Editing an antibody Fv against a TonB-dependent receptor plug domain

The target was a TonB-dependent receptor plug domain-containing protein from Arsenicibacter rosenii.

Target sequence: MPAYLMVVDGKVMTMDEVKKNKAIDPNTIERVDVRKNEPALVLAYGPEAANGVVFVTLKKTAVVKKDPGK

Starting heavy (HC) and light (LC) chains, each numbered sequentially: VH: EVQLVESGGGLVQPGGSLRLSCAASGFTLSDYDIHWVRQAPGKGLEWVAKIYTDGGSTYYADSVKGRFTISADTSKNTAYLQMNSLRAEDTAVYYCSRYDFVDFILIIKYWGQGTLVTVSS VL: DIQMTQSPSSLSASVGDRVTITCRASQDIYYGLAWYQQKPGKAPKLLIYSADNLQSGVPSRFSGSRSGTDFTLTISSLQPEDFATYYCQQNSTSYPYTFGQGTKVEIK

Predicted structure:
Amino acid sequence: MPAYLMVVDGKVMTMDEVKKNKAIDPNTIERVDVRKNEPALVLAYGPEAANGVVFVTLKKTAVVKKDPGK
Amino acid sequence: EVQLVESGGGLVQPGGSLRLSCAASGFTLSDYDIHWVRQAPGKGLEWVAKIYTDGGSTYYADSVKGRFTISADTSKNTAYLQMNSLRAEDTAVYYCSRYDFVDFILIIKYWGQGTLVTVSS
Amino acid sequence: DIQMTQSPSSLSASVGDRVTITCRASQDIYYGLAWYQQKPGKAPKLLIYSADNLQSGVPSRFSGSRSGTDFTLTISSLQPEDFATYYCQQNSTSYPYTFGQGTKVEIK
């Protein structure tokens, strides 16, 4: 299983961070886009994006929240 | 060992109702999305419904919306599909399945054996 | 909703043949596509996830690829146990998770 970088509504997270913290509530997911084999991803997100990026789009009801910190 | 066992299929008349069960073992139901996928005889696979068993959000294919209800009882580790106003085109083998979020929710690794629903006069 | 157009509907092939099956998505789904194999009377079995990742335990003669919204499943050298029906499925949108209509691979 490749180690993808996660981007959840614009917030960059590692796969391990998502798994360890259970940071994604499946009920809030609208769309998941797996993007890979794009050099522009490494330019935009750094070397952690080399294997690809999983973009998670959350439902609109999660709009304009306080930054939870960390 | 992860297992999903469907039950409750059978013969029913058009306009009738039937409740399917999906008994899960080897994992906690509330940690995963549970889906129903059906296959009419000699036809392809059609996604029917899903439930996020934690929080209870439910989603349906247009072909069953308003007639079918997916639910879960986490104390029994079991998901259900209540099928009302059944039509001949609902005749199919019904599979329950588990999507793995850790596997990017893009895959169905675990399927039950299926239960046959026949809607006929 | 995203439509998945799968082709061909069926094909006949001999053991050892190279077989290709295609799916086209009606919208961009990036790599959000899976391939399944189904034998009569059995539940589907996952072969490929994320368009080109081979599922554990699946023979290396199976491979997947993507070009835009066109996706291909390839069997490099068909074996007797590969005669089955193959389905693609998009998993990009949270619902509906639409399948292609299937491709039946039969003995020539």
């Amino acid at each position: 299983m490749p180690a993808y970088l996660m981007v959840v509504d614009g917030k960059v997270m590692t796969m391990d961070e998502v798994k360890k913290n259970k940071a994604i509530d499946p009920n809030t997911i609208e769309r998941v886009d797996v993007r890979k084999n794009e050099p522009a991803l490494v330019l935009a997100y750094g070397p952690e994006a080399a294997n690809g990026v999983v973009f998670v789009t959350l439902k609109k009801t999660a709009v304009v929240k306080k930054d939870p910190g960390k | 060992e992860v297992q999903l066992v469907e039950s409750g299929g059978g013969l029913v008349q058009p306009g009738g109702s039937l409740r399917l069960s999906c008994a899960a073992s080897g994992f906690t139901l509330s940690d995963y999305d549970i889906h129903w996928v059906r296959q009419a005889p000699g036809k392809g696979l059609e996604w029917v419904a899903k439930i996020y068993t934690d929080g209870g959000s439910t989603y349906y294919a247009d072909s069953v919306k308003g007639r079918f209800t997916i639910s879960a009882d986490t104390s029994k580790n079991t998901a259900y599909l209540q099928m009302n106003s059944l039509r001949a085109e609902d005749t199919a083998v019904y599979y329950c399945s588990r999507y793995d979020f850790v596997d990017f929710i893009l895959i169905i690794k675990y399927w039950g054996q299926g239960t046959l629903v026949t809607v006929s006069s | 909703d995203i439509q998945m157009t799968q082709s061909p509907s069926s094909l006949s092939a001999s053991v050892g043949d190279r077989v290709t099956i295609t799916c086209r998505a009606s919208q961009d789904i990036y790599y959000g596509l899976a391939w399944y194999q189904q034998k009569p009377g059995k539940a589907p079995k996952l072969l490929i996830y994320s368009a080109d990742n081979l599922q554990s335990g699946v023979p290396s003669r199976f491979s997947g690829s993507r070009s835009g919204t066109d996706f291909t499943l390839t069997i490099s050298s068909l074996q007797p146990e590969d005669f089955a029906t193959y389905y693609c499925q998009q998993n990009s949108t949270s619902y509906p998770y639409t399948f292609g209509q299937g491709t039946k691979v039969e003995i020539k």

All structures and outcomes here were computed, not measured.

The first candidate combined HC S to L at position 57 and I to V at 105 with LC S to W at 92 and S to N at 94. HC S57 had touched target N27, and LC S92 had hydrogen-bonded to target R31, V32 and D33. This variant was predicted to bind far less tightly than the starting baseline. No reliable pose emerged; tryptophan may have crowded a close polar contact.

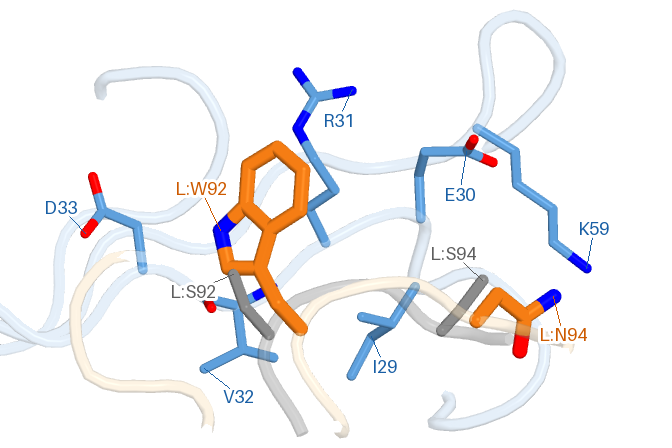
LC positions 92 and 94 changed to W and N near target I29 to D33, with old side chains gray, new ones orange and the target blue. Each close-up shows one of several predicted models, with close polar atoms joined by dashes; a bond that most other predictions lack is treated as absent in the text.

The second candidate made HC D to L at position 54, with LC Y to W at 31, Y to F at 49 and S to E at 92. Like LC S92, LC Y31 had paired backbones with the target, at V34. Judged against the baseline, the edits greatly diminished predicted binding. The pose was uncertain, possibly because both pairing sites were disturbed.

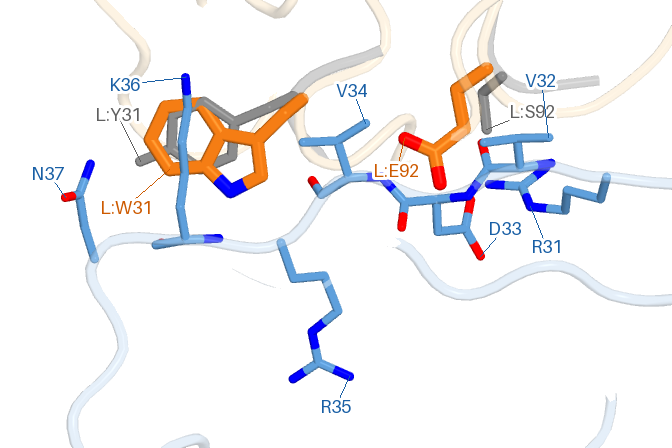
LC W31 and E92, overlaid on the earlier pose beside target R31 to N37.

The third candidate had one edit, LC S to P at position 94, where serine had grazed target I29 and E30. The computed call was better. Proline rested against target I29, probably adding nonpolar contact while stiffening its loop. This became the baseline.

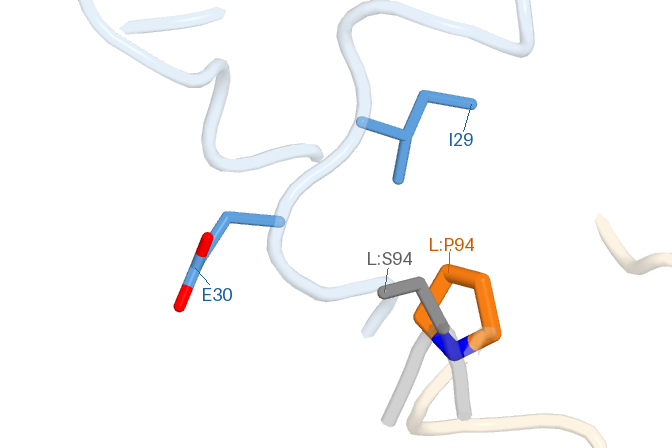
LC S to P at position 94, beside target I29 and E30.

The fourth candidate joined HC Y to R at position 59 and F to G at 104 with LC N to I at 53. The old residues had touched target N27, brushed V32 and hydrogen-bonded to Y4, respectively. The variant was expected to bind less tightly than the baseline. The Y4 bond disappeared and arginine sat near the similarly charged target K59; either could have contributed.

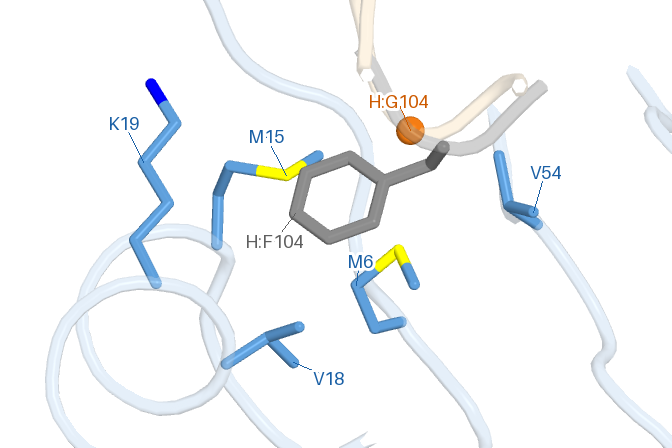
HC F to G at position 104, near target M6, M15 and V54.

The fifth candidate made HC Y to R at position 59 and D to N at 103, with LC S to T at 50. HC Y59 had touched target N27, HC D103 had lacked a steady partner, and LC S50 had bonded through its backbone to target K36. Against the baseline, the set improved predicted binding. Threonine kept that bond, added one to target Y4 and contacted V34, while HC N103 met target M6. These gains plausibly outweighed arginine's proximity to target K59, and all three edits were carried forward.

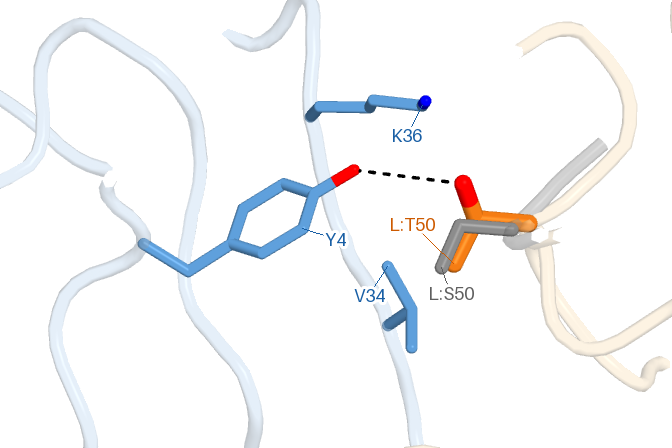
LC S to T at position 50, among target Y4, V34 and K36.

The sixth candidate combined HC R to S at position 59 with LC Y to D at 31, S to T at 92 and P to F at 94. LC Y31 had hydrogen-bonded to target N37, and LC S92 to target R31 and D33. The prediction came out worse. Backbone pairing survived but those bonds did not, suggesting that the side chains mattered too.

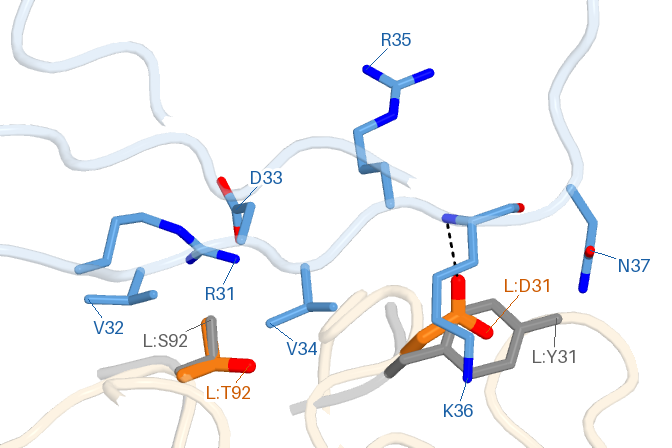
LC D31 and T92 in place of Y and S, along target R31 to N37.

The seventh candidate made HC S to R at position 57 and I to L at 108, with LC N to I at 53. HC S57 had hydrogen-bonded to target D25, and LC N53 to target Y4. Modelled binding was much less tight than the baseline's. The pose shifted, arginine found no stable partner, and both bonds were lost, which may explain the drop.

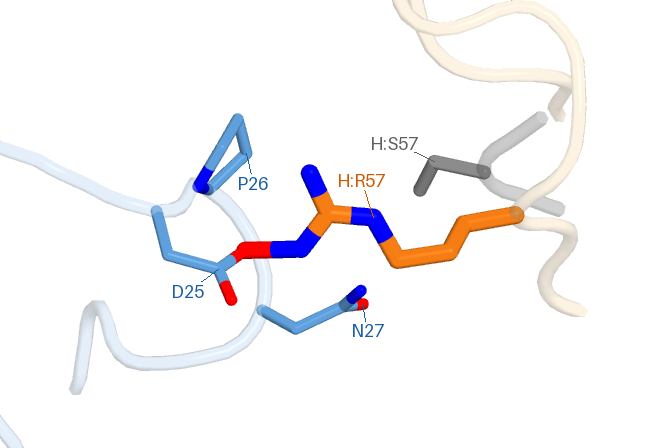
HC S to R at position 57 near target D25 to N27, with the old binder overlaid on the new pose.

The eighth candidate restored HC R to Y at position 59, LC T to S at 50 and LC P to S at 94, and added HC F to G at 104. The phenylalanine had lain against target M6, I29 and V56. Relative to the baseline, predicted binding was sharply diminished. Glycine made only faint contact, and LC S50 lost target Y4 and V34. Undoing earlier gains probably contributed.

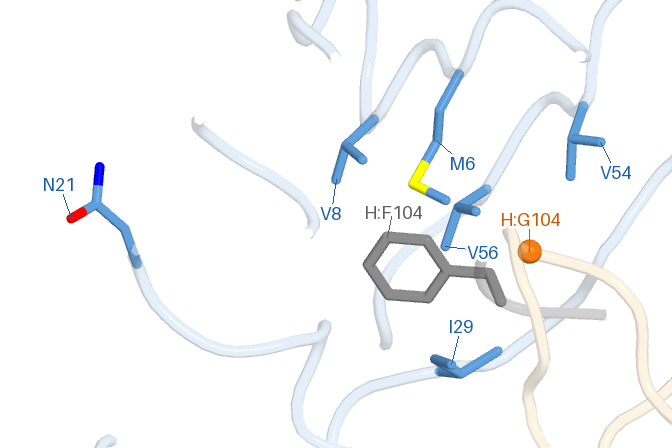
HC F to G at position 104, facing target M6, I29 and V56.

The ninth candidate isolated LC N to I at position 53, which had touched target P2 and hydrogen-bonded to Y4. The computed verdict was worse. Isoleucine retained P2 but could not form the bond, so a polar side chain appeared to suit this site.

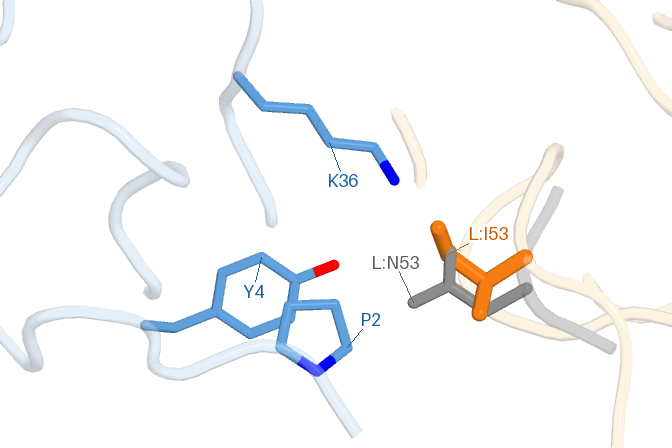
LC N to I at position 53, near target P2, Y4 and K36.

The tenth candidate made HC Y to Q at position 52 and I to R at 105, with LC D to W at 52. These had contacted target D25 and P26, nestled among M1, Y4 and V54, and formed a salt bridge with K36, respectively. The variant was predicted to bind far less tightly, with no dependable pose. Putting charge in a nonpolar patch and removing a salt bridge were both plausible causes.

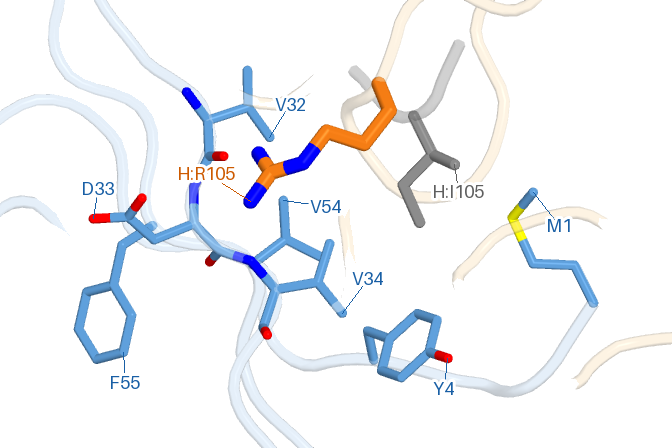
HC I to R at position 105, overlaid on the earlier pose near target M1, Y4 and V54.

The eleventh candidate combined HC F to W at position 101 and N to D at 103 with LC Y to R at 31 and T to S at 93. Their respective target partners had included P26, M6, N37 and R31. Compared with the baseline, the edits greatly reduced expected binding. Tryptophan reached further, to target I29 and V32, but apparently could not offset losing the M6, N37 and R31 contacts.

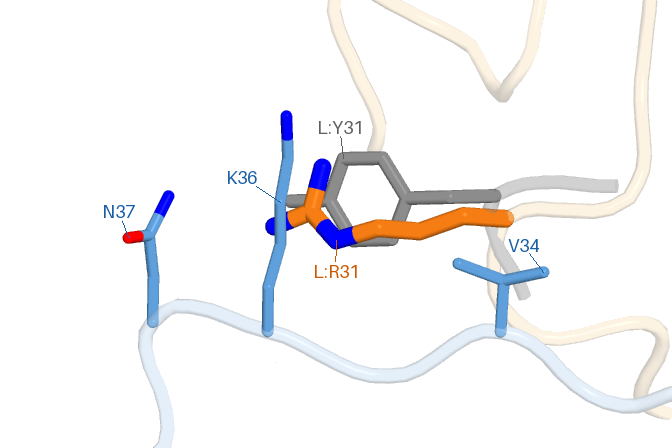
LC Y to R at position 31, beside target V34, K36 and N37.

The twelfth candidate edited only HC: Y to D at position 52, D to G at 54, S to R at 57 and F to G at 104. HC Y52 had leaned on target D25 and P26, HC S57 had bonded to target D25, and HC F104 had covered target M6, I29 and V56. The predicted call was better. HC D52 formed a salt bridge with target K22 and a hydrogen bond to N27, while HC R57 bridged to target D25. Unlike in the seventh candidate, arginine had a partner, perhaps helped by its altered neighbors. The charge pairs seemed to outweigh both the lost phenylalanine contacts and HC D52's closeness to target D25. All four edits entered the baseline.

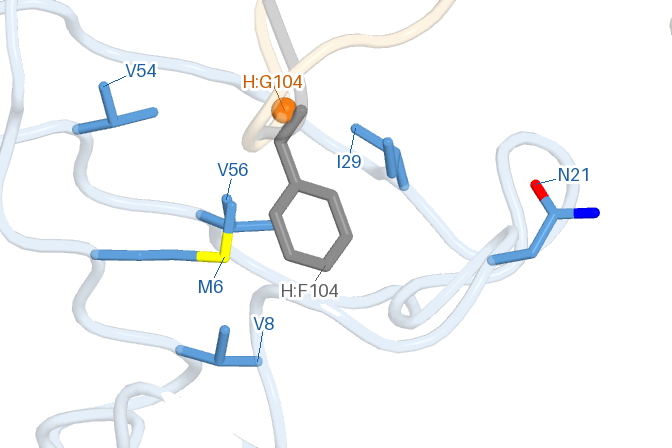
HC F to G at position 104, opposite target M6, I29, V54 and V56.

The thirteenth candidate made HC R to S at position 57 and V to F at 102, with LC Y to Q at 30. The arginine had paired with target D25, the valine had touched M1, and the tyrosine had lain across D33 and R35. Modelled binding was far less tight than the baseline's. Phenylalanine and glutamine kept those partners, leaving the broken salt bridge as a likely contributor.

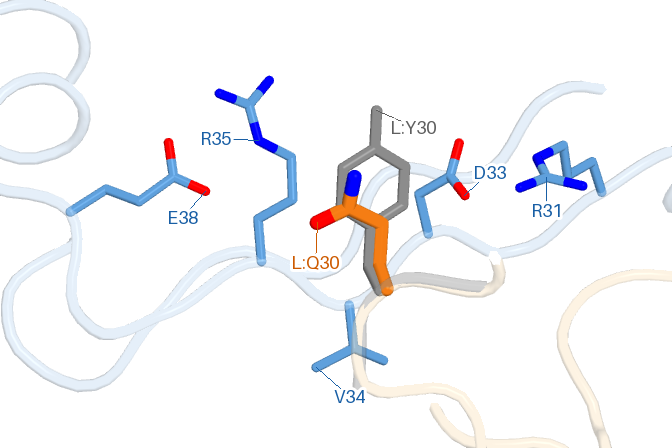
LC Y to Q at position 30, beside target D33 and R35.

The fourteenth candidate again made HC R to S at position 57, with LC Y to G at 30 and T to S at 50. Their target contacts had included D25, then D33 and R35, then Y4 and V34. Judged against the baseline, predicted binding fell steeply. The smaller residues surrendered most of these contacts, probably weakening several sites at once.

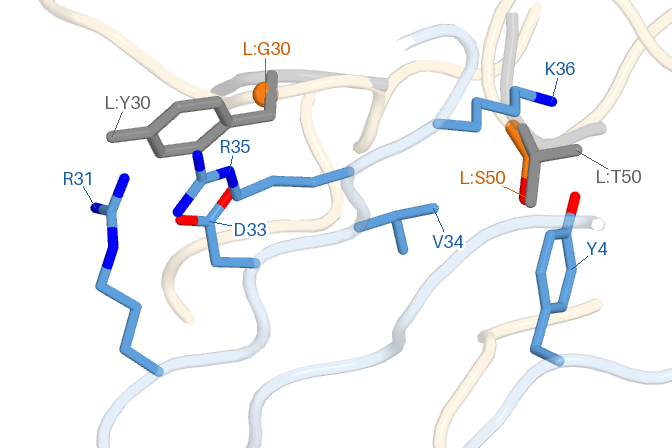
LC S50 and G30 in place of T and Y, near target Y4 and D33 to K36.

The fifteenth candidate joined HC S to Q at position 30 with LC T to W at 50, S to F at 92 and T to D at 93. LC T50 had hydrogen-bonded to target Y4 and K36, and LC S92 and T93 to target R31. The computed call was far worse. No trustworthy pose was found, perhaps because large rings did not fit where small hydroxyl side chains had sat.

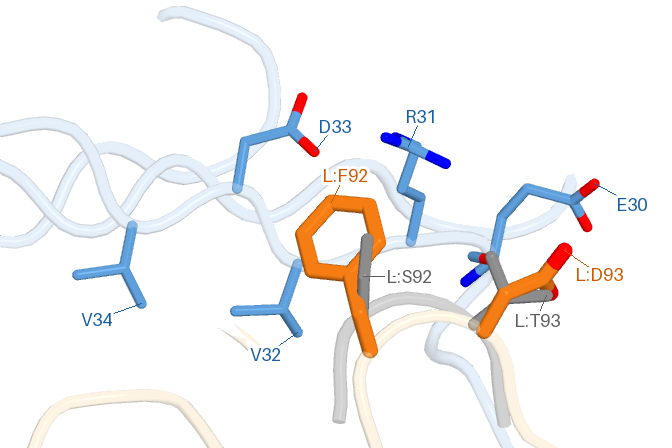
LC F92 and D93, overlaid on the earlier pose along target E30 to V34.

The sixteenth candidate made HC Y to D at position 32 and I to V at 107, with LC Y to T at 49. HC Y32 had skimmed target K22, and the other two had contacted target M1. The variant was predicted to bind about as tightly as the baseline, which was kept. All three lost their contacts, suggesting that the target's N-terminus contributed little.

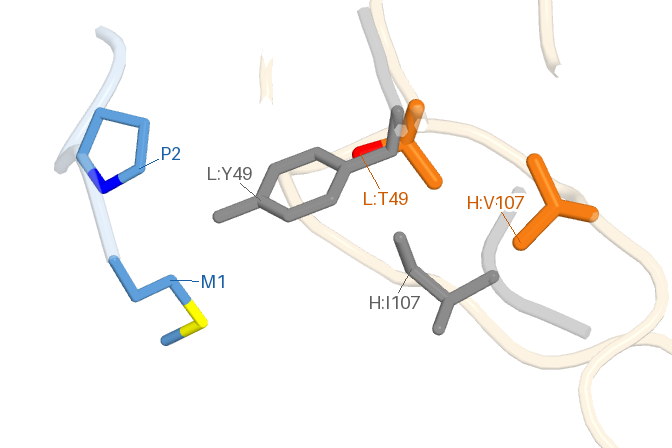
LC T49 and HC V107 in place of Y and I, near target M1 and P2.

The twelfth candidate was the best overall, with a confidently modelled interface and far better predicted binding than the start. It carried the edits of the third and fifth candidates along with its own.

Final sequences: VH: EVQLVESGGGLVQPGGSLRLSCAASGFTLSDYDIHWVRQAPGKGLEWVAKIDTGGGRTRYADSVKGRFTISADTSKNTAYLQMNSLRAEDTAVYYCSRYDFVNGILIIKYWGQGTLVTVSS VL: DIQMTQSPSSLSASVGDRVTITCRASQDIYYGLAWYQQKPGKAPKLLIYTADNLQSGVPSRFSGSRSGTDFTLTISSLQPEDFATYYCQQNSTPYPYTFGQGTKVEIK

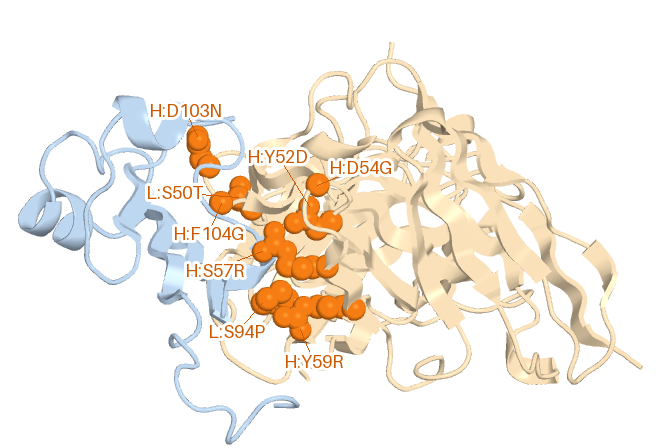
The final complex, with target pale blue, binder pale orange and changed side chains as orange spheres.

The predictions favored backbone pairing with target V32 and V34, supported by a small serine at LC 92, tyrosines at LC 30 and 31, and proline at LC 94. Around target Y4 and K36, they favored polar LC T50 and N53 and acidic LC D52. They also favored complementary charges, HC D52 for target K22 and HC R57 for target D25, and nonpolar HC I105 against target Y4 and V54. Contact with target M1 and a large side chain at HC 104 appeared dispensable. Designs fared worse with bulk at LC 50 or 92, charge at HC 105, or isoleucine at LC 53, although only the last was tested alone.